# Mutating a minibinder against a nuclear transport factor 2 family protein

The target is a nuclear transport factor 2 family protein from uncultured Tateyamaria sp.

Target sequence: MSTQTQTAAEIAAELFDHYRAQDVPAMVAMFKPEGIVEYVPFALAGPVEQVGPGSWGVLIDSFPNLSNSIHSITGDASGRKAWIDVDISGTQAKEAFGVPSKGHAYNLRHLFVLDTDENGKITHMTAFWDNVDWYRQLGKETID

Starting binder: MVSFKEFVELIYDIIDYGFSIDEAKKLYKLKKNDPEKFEKVLEVAKELRKEGVKDIIEILLKL

A model of the two together, with the target as the first chain:
């Protein structure tokens, strides 16, 4: 299924390359203006221009060795949706998201879903993870 | 005991059946709110997939 426009699966691989490079501006640039970033465990969704730096930037600042390891990327027949099974890891150096730093490392499985438009821009990114497990790995004393 | 890995594996097992974000969110919510029922969903999904059932997602969401 070959087209001139990158598939969502190809776009996903590039997005996570930029994330591994900690290049937040490059990540934002892959989105359609006002494209949506959604974090299901936080019940949070908003435009990439706000939510992207507010999440990716904060994570990179708080976990200077933040990185990811992709298990698989699966695109659908349309070429406009991709599912990403990925581990995200880092060692906490600063307080983040209400979690005081105890210097713990984490490795946490995520499922991302990317929707893209006919121009190869991301219109919606949705992320799933186990937030209780994340807080547990970071050593958060009160886990609700 | 249901892990997030098992949720991801379920999603990948049924991804070929034309799967929407809203359906994924429903399965995620089920795992969170009723893990015992989600364990049954995992077992049923394996059987339905093995038997080649086409309406697998609709069936799983109605369990």
């Amino acid at each position: 299924m070959s087209t001139q426009t990158q598939t969502a699966a190809e776009i996903a691989a590039e997005l996570f390359d930029h994330y591994r490079a900690q290049d937040v501006p490059a990540m934002v640039a892959m989105f359609k203006p006002e494209g949506i970033v959604e974090y299901v465990p936080f019940a949070l969704a908003g435009p990439v221009e706000q939510v992207g730096p507010g999440s990716w930037g904060v994570l990179i600042d708080s976990f200077p060795n933040l990185s990811n390891s992709i298990h698989s990327i699966t695109g659908d027949a349309s070429g406009r949706k991709a599912w990403i099974d990925v581990d995200i890891s880092g060692t906490q150096a600063k307080e983040a998201f209400g979690v005081p730093s105890k210097g713990h490392a984490y490795n946490l499985r995520h499922l991302f879903v990317l929707d893209t438009d006919e121009n190869g821009k991301i219109t919606h990114m949705t992320a799933f993870w186990d937030n209780v497990d994340w807080y547990r790995q970071l050593g958060k004393e009160t886990i609700d | 005991m249901v892990s997030f890995k098992e949720f991801v594996e379920l999603i990948y097992d049924i991804i070929d059946y034309g799967f929407s974000i809203d359906e994924a969110k429903k399965l995620y919510k089920l795992k969170k709110n009723d893990p015992e029922k989600f364990e049954k969903v995992l077992e049923v999904a394996k059987e339905l997939r093995k038997e080649g059932v086409k309406d697998i997602i609709e069936i799983l969401l109605k369990l």

All structures here are computed, and every statement about better or worse binding comes from a prediction of the interface, with nothing measured.

## Round 1: Val8 to Ala and Ile15 to Val

Both mutations shorten side chains on the binder's first helix, where Val8 rests against target Asp85 and Leu111, and Ile15 against target Thr74 and Trp83. The variant ranks far lower and has no reliable docked position. Less nonpolar bulk probably leaves gaps against the target's strands, though either mutation could be responsible.

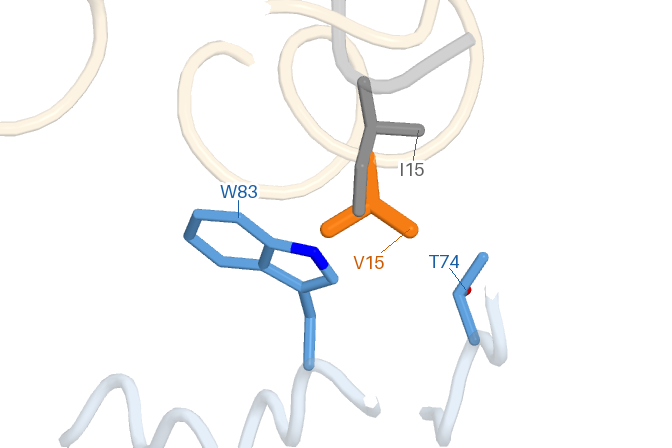
Ile15 to Val overlaid on the parent's pose near target Thr74 and Trp83, with the old side chain gray, the new one orange and target residues blue. Here and below, any dashes link polar atoms that lie close in one sampled model; a bond that most other predictions lack is treated as absent in the text.

## Round 2: Ser20 to Arg

Ser20 sits in the loop between the binder's first two helices and only grazes target Trp83. With Arg, the modelled interaction gets much weaker, and the binder cannot be placed with confidence. So faint a contact does not explain the drop. One possibility is that the small Ser helps shape the turn into the second helix.

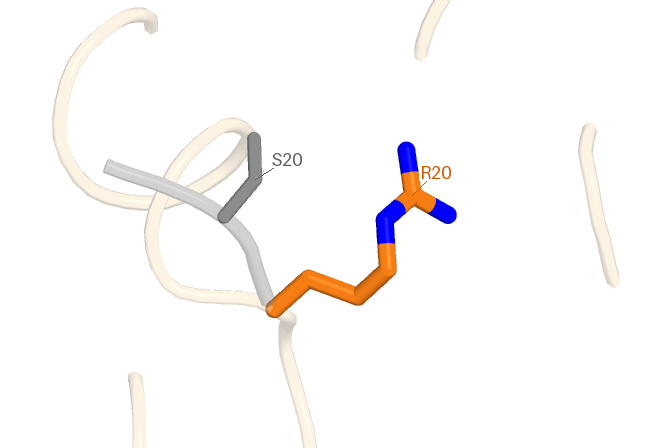
Ser20 to Arg overlaid on the parent's pose, with no target residue near enough to draw.

## Round 3: Tyr28 to Leu

Tyr28, on the binder's second helix, lies against target Val40 and Phe128 and hydrogen bonds to the backbone of target Trp129. The Leu variant ranks far below the parent sequence, and its placement is uncertain. Leu is hydrophobic but has neither a ring nor a hydroxyl, so it probably loses both reach and a polar anchor.

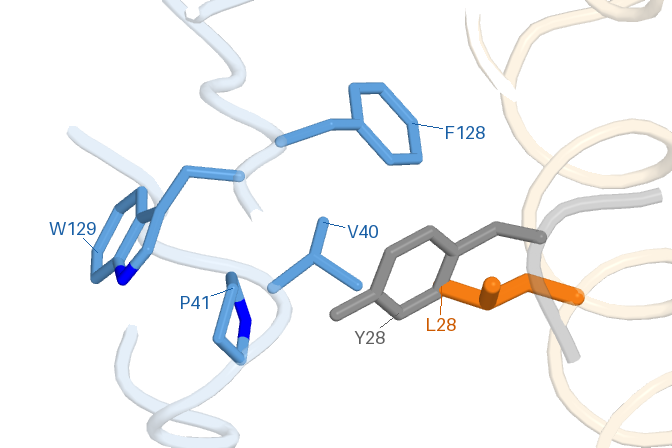
Tyr28 to Leu beside target Val40, Pro41, Phe128 and Trp129.

## Round 4: Phe4 to Ala and Ile15 to Ser

Near the start of the binder's first helix, Phe4 touches target Arg109, His110, Phe128, Trp129 and Asp130. Ile15 covers target Thr74 and Trp83. Together the mutations rank lower, and no dependable pose emerges. Removing a ring and swapping a hydrophobic side chain for a small polar one could each cost packing, and this round cannot separate them.

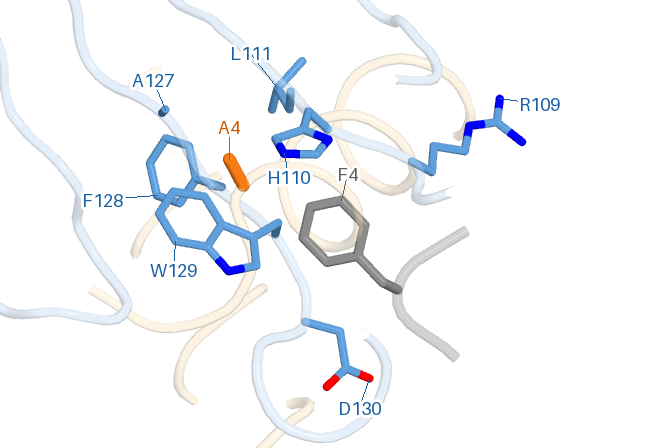
Phe4 to Ala overlaid on the parent's pose, with target Arg109, His110, Phe128, Trp129 and Asp130 among the residues drawn.

## Round 5: Val8 to Gln

Binder Val8, which meets target Asp85 and Leu111, now changes alone. The modelled interaction weakens sharply, leaving the binding position unresolved. Gln brings a polar amide to a spot beside target Leu111, and burying that group without good hydrogen bond partners is likely to be costly.

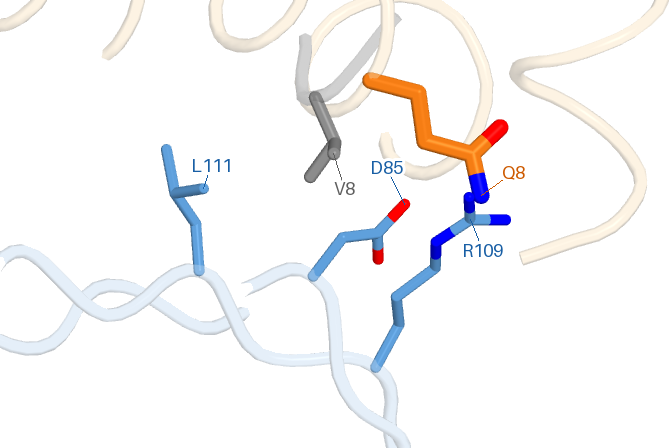
Val8 to Gln overlaid on the parent's pose near target Asp85, Arg109 and Leu111.

## Round 6: Phe7 to Met

Phe7 extends from the binder's first helix to target Phe128. Putting Met there ranks much lower, with no trustworthy arrangement of the complex. Both residues are nonpolar, so the likely difference is shape: a rigid ring may support the interface, or the binder's own core, better than a flexible chain.

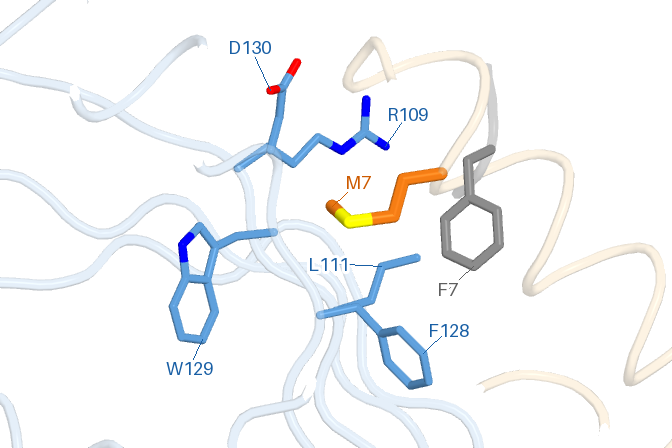
Phe7 to Met with target Arg109, Leu111, Phe128, Trp129 and Asp130.

## Round 7: Lys25 to Arg and Tyr28 to Phe

On the binder's second helix, Lys25 forms a salt bridge with target Glu38. It and Tyr28 both lean on target Val40 and Phe128, and Tyr28 also bonds to the target's Trp129 backbone. This pair of mutations ranks far lower and yields no convincing pose. Arg keeps the charge but has a bulkier tip, while Phe keeps the ring but cannot make the hydrogen bond. Either difference might be to blame.

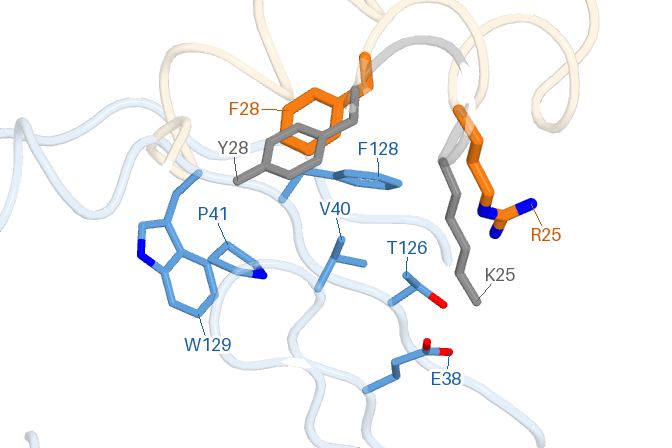
Lys25 to Arg and Tyr28 to Phe overlaid on the parent's pose near target Glu38, Val40, Phe128 and Trp129.

## Round 8: Val8 to Ile and Tyr12 to Phe

Binder Val8 contacts target Asp85 and Leu111. A helical turn along, Tyr12 lies over target Thr74, Trp83 and Asp85, with hydrogen bonds to target Ser72 and the backbone at Ser72, Trp83 and Asp85. The modelled interaction gets stronger, and this variant becomes the parent sequence.

Ile8 keeps the same partners. Phe12 gives up the hydrogen bonds, retains the packing and also reaches target Leu111. Fuller nonpolar coverage seems to outweigh the lost bonds, but the credit belongs to the pair, since neither mutation is tested alone.

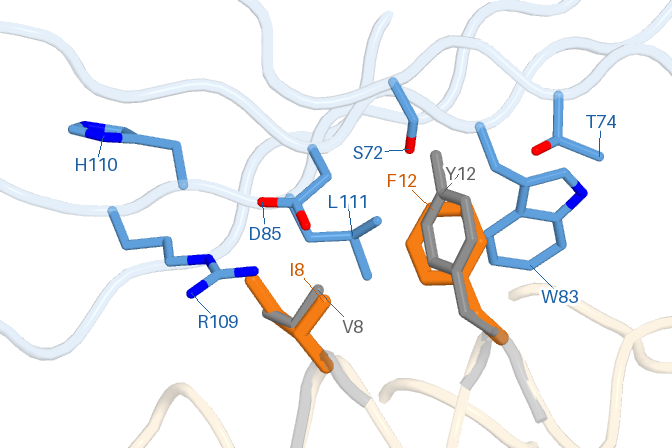
Tyr12 to Phe and Val8 to Ile, with target Ser72, Thr74, Trp83, Asp85 and Leu111 among the residues shown.

## Round 9: Phe19 to Lys

Phe19, in the binder's loop, rests on target Trp83. The ranking is essentially unchanged with Lys, so the parent sequence keeps Phe19. Lys19 finds no lasting partner, and binder Phe7 leaves target Phe128. Meanwhile binder Tyr17 comes against target Thr74 and Trp83, making a backbone hydrogen bond with the latter. That rearrangement may offset the losses.

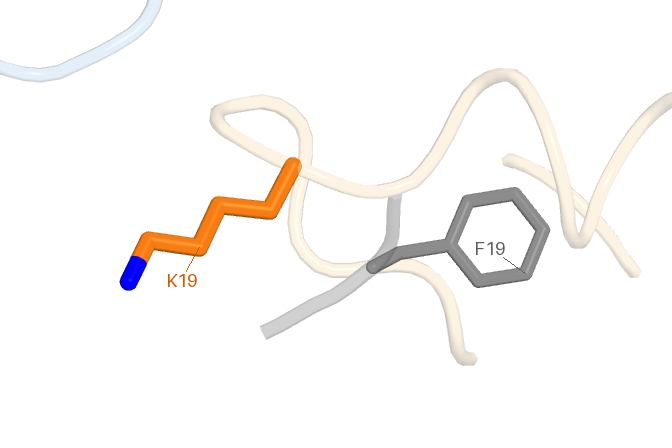
Phe19 to Lys with the old binder overlaid on the new pose and no target residue close enough to show.

## Round 10: Lys25 to Tyr

Binder Lys25 pairs with target Glu38 while running alongside target Val40 and Phe128. Tyr in its place makes the modelled interaction far weaker, and the docking becomes uncertain. A ring could in principle suit those hydrophobic neighbours, but it cannot form the salt bridge and may be too wide.

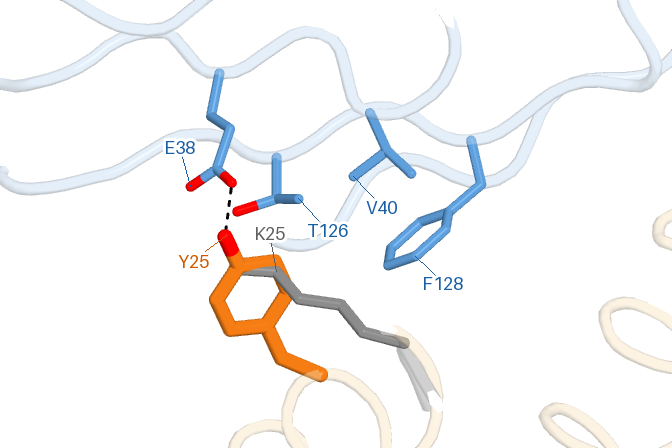
Lys25 to Tyr near target Glu38, Val40, Thr126 and Phe128.

## Round 11: Lys25 to Ser

The same binder Lys, spanning target Val40, Phe128 and Glu38, is exchanged for a small polar residue. The result ranks much lower, again without a settled pose. Crowding is an unlikely cause with Ser, which points instead to the missing charge and long carbon chain.

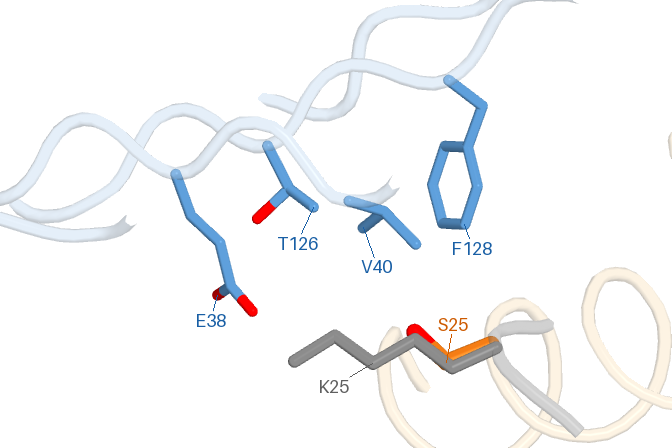
Lys25 to Ser near target Glu38, Val40, Thr126 and Phe128.

## Round 12: Ile21 to Met

Ile21 begins the binder's second helix and in the parent sequence touches target Val113, Thr126 and Phe128. The Met variant ranks higher and is carried forward. Met21 stays against target Val113 and Thr126 but no longer meets Phe128, so the contacts alone do not account for the gain. An unbranched, flexible side chain may simply settle there with less strain.

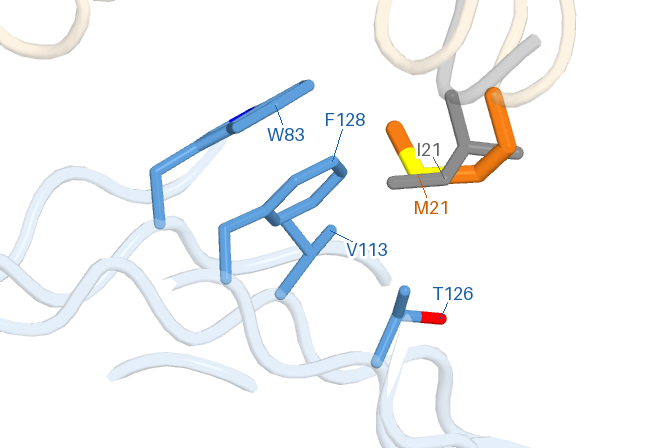
Ile21 to Met among target Trp83, Val113, Thr126 and Phe128.

## Round 13: Phe4 to Leu

Binder Phe4 sits where target Arg109, His110 and Phe128 meet the loop carrying target Trp129 and Asp130. With Leu, the modelled interaction is much weaker. Leu4 holds on to target Arg109 and Trp129 but loses His110, Phe128 and Asp130. This broad site appears to need the width of a flat ring as well as hydrophobicity.

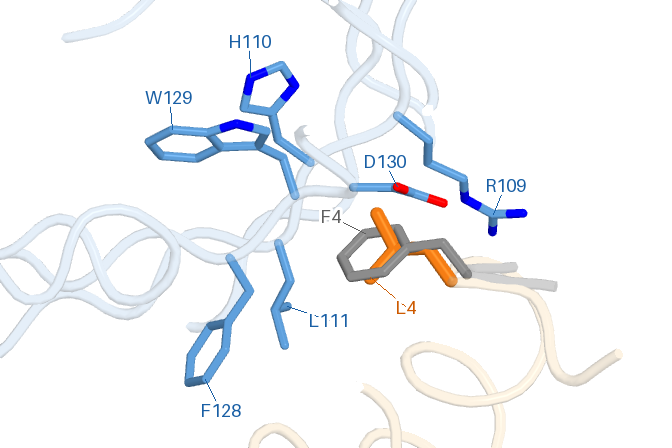
Phe4 to Leu with target Arg109, His110, Leu111, Phe128, Trp129 and Asp130.

## Round 14: Lys25 to Leu

Here a branched hydrocarbon replaces binder Lys25, the partner of target Glu38, Val40 and Phe128. It ranks far lower, and no pose is well supported. Nonpolar contact alone seems insufficient. Since aromatic, small and aliphatic replacements all fare poorly, the lost salt bridge is a plausible common cause.

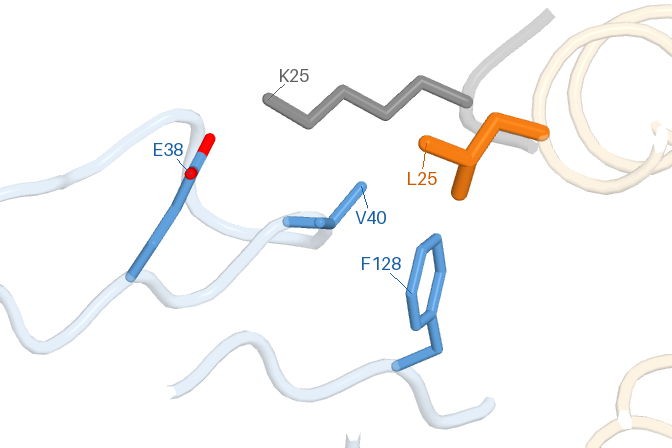
Lys25 to Leu overlaid on the parent's pose near target Glu38, Val40 and Phe128.

## Round 15: Ile8 to Thr

In the current parent sequence, Ile8 nestles against target Asp85, Arg109 and Leu111. The modelled interaction weakens greatly with Thr, which only brushes Asp85 and Leu111. Thr is branched like Ile but shorter and more polar. Taken with the Ala and Gln variants, this suggests the position needs enough nonpolar volume to fill the space.

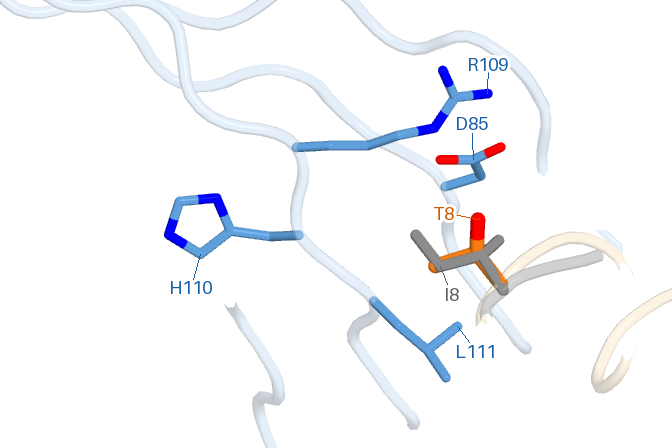
Ile8 to Thr beside target Asp85, Arg109, His110 and Leu111.

## Round 16: Tyr28 to Met

Binder Tyr28 still covers target Val40 and Phe128 and bonds to the target's Trp129 backbone. Swapping in Met leaves the design ranked far lower. Met28 keeps only Phe128, which binder Ala24 now touches too. That extra contact apparently cannot make up for losing Val40 and the hydrogen bond.

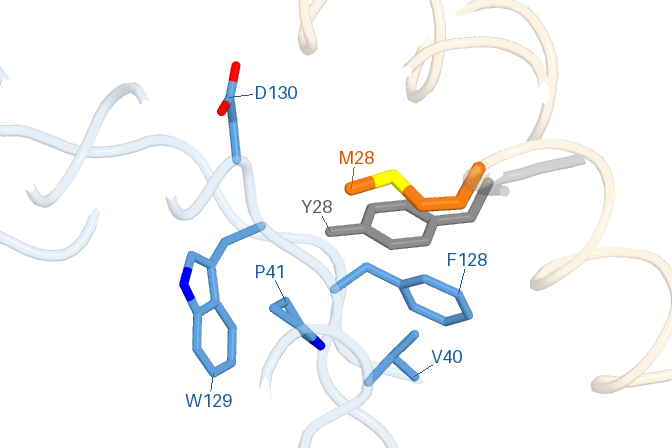
Tyr28 to Met with target Val40, Pro41, Phe128, Trp129 and Asp130.

## Round 17: Tyr28 to Leu

The mutation from round 3 returns in a parent sequence that now has Ile8, Phe12 and Met21, with Tyr28 still engaging target Val40, Phe128 and Trp129. Once more the modelled interaction gets much weaker and the binder's position is unclear. The gains elsewhere do not appear to make this Tyr dispensable.

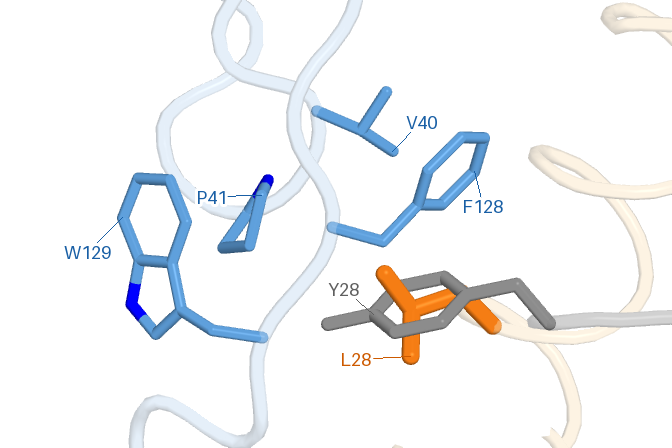
Tyr28 to Leu near target Val40, Pro41, Phe128 and Trp129.

## Round 18: Phe19 to Leu

The binder's loop residue Phe19 has target Trp83 as its partner. With Leu the design ranks higher, making it the new parent sequence.

Leu19 preserves the Trp83 contact. Elsewhere, binder Phe7 gains target Leu111, Met21 gains target His124 and Ala24 gains target Trp83, while a salt bridge between binder Lys31 and target Asp130 disappears. A smaller hydrophobic residue may let both helices seat more closely while still covering Trp83, which Lys19 does not do.

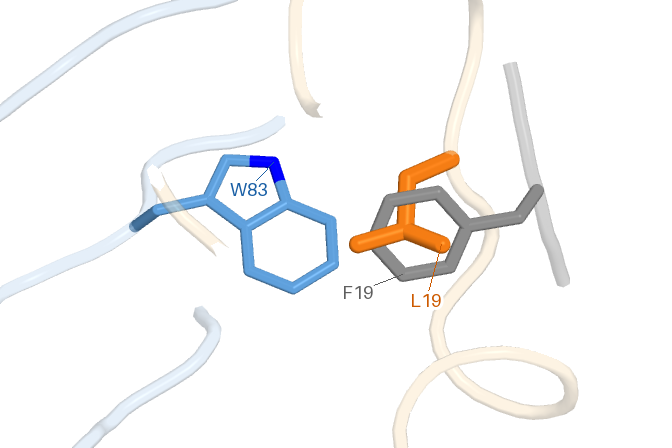
Phe19 to Leu next to target Trp83.

## Round 19: Phe12 to Gln and Leu19 to Ile

Binder Phe12 now spreads across target Thr74, Trp83, Ile84, Asp85 and Leu111, and Leu19 adjoins target Trp83. The modelled interaction gets weaker, so neither mutation is kept.

Gln12 hydrogen bonds to target Ser72 and Asp85, but its packing shrinks to Asp85 alone. Ile19 maintains the Trp83 contact, and binder Phe7 loses target Leu111. New hydrogen bonds probably fail to repay the lost ring, although Ile19 may contribute to the decline.

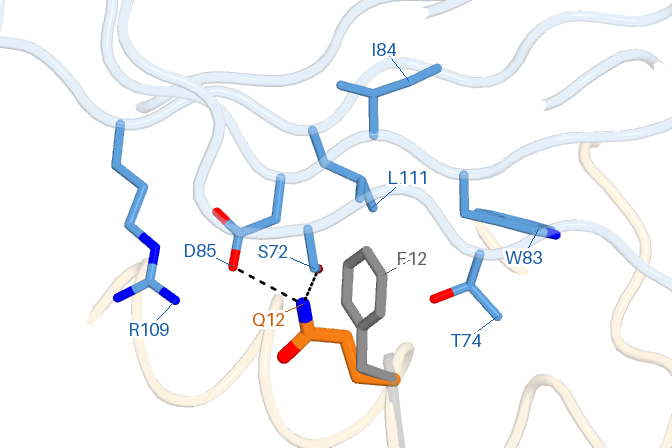
Phe12 to Gln with target Ser72, Thr74, Trp83, Ile84, Asp85 and Leu111 among the residues drawn.

## The resulting design and what the target favors

The best design is the one from round 18, combining Val8 to Ile, Tyr12 to Phe, Phe19 to Leu and Ile21 to Met. It ranks far higher than the starting binder, and its interface is predicted with confidence.

Final sequence: MVSFKEFIELIFDIIDYGLSMDEAKKLYKLKKNDPEKFEKVLEVAKELRKEGVKDIIEILLKL

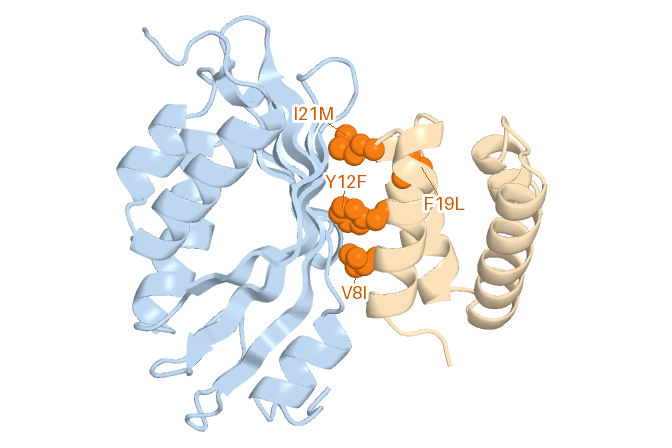
The whole final complex, with the target pale blue, the binder pale orange and side chains that differ from the start as orange spheres.

On the binder's first helix, the predictions favor well-fitted nonpolar side chains over the target's strands. That means Phe4 in the site around target Arg109 and Phe128, Phe7 and Ile8 by target Leu111, and Phe12 across target Thr74, Trp83 and Leu111. Binder Ile11 and Ile15 also cover target Trp83, though Ile11 is never varied and Ile15 is only changed alongside other mutations.

Around the binder's loop, they favor a medium hydrophobic residue, Leu19, against target Trp83, Ser retained at 20, and flexible Met21 by target His124 and Thr126. On the second helix, they favor side chains that combine packing with a specific polar bond. Lys25 reaches target Glu38 and Tyr28 the target's Trp129 backbone, while both rest on target Val40 and Phe128.

The changes to avoid, by these predictions, are small or polar residues at binder position 8, loss of the ring at 4, 7 or 28 and probably 12, Arg at 20, and uncharged residues at 25. Even the conservative pairing of Arg25 with Phe28 is disfavored.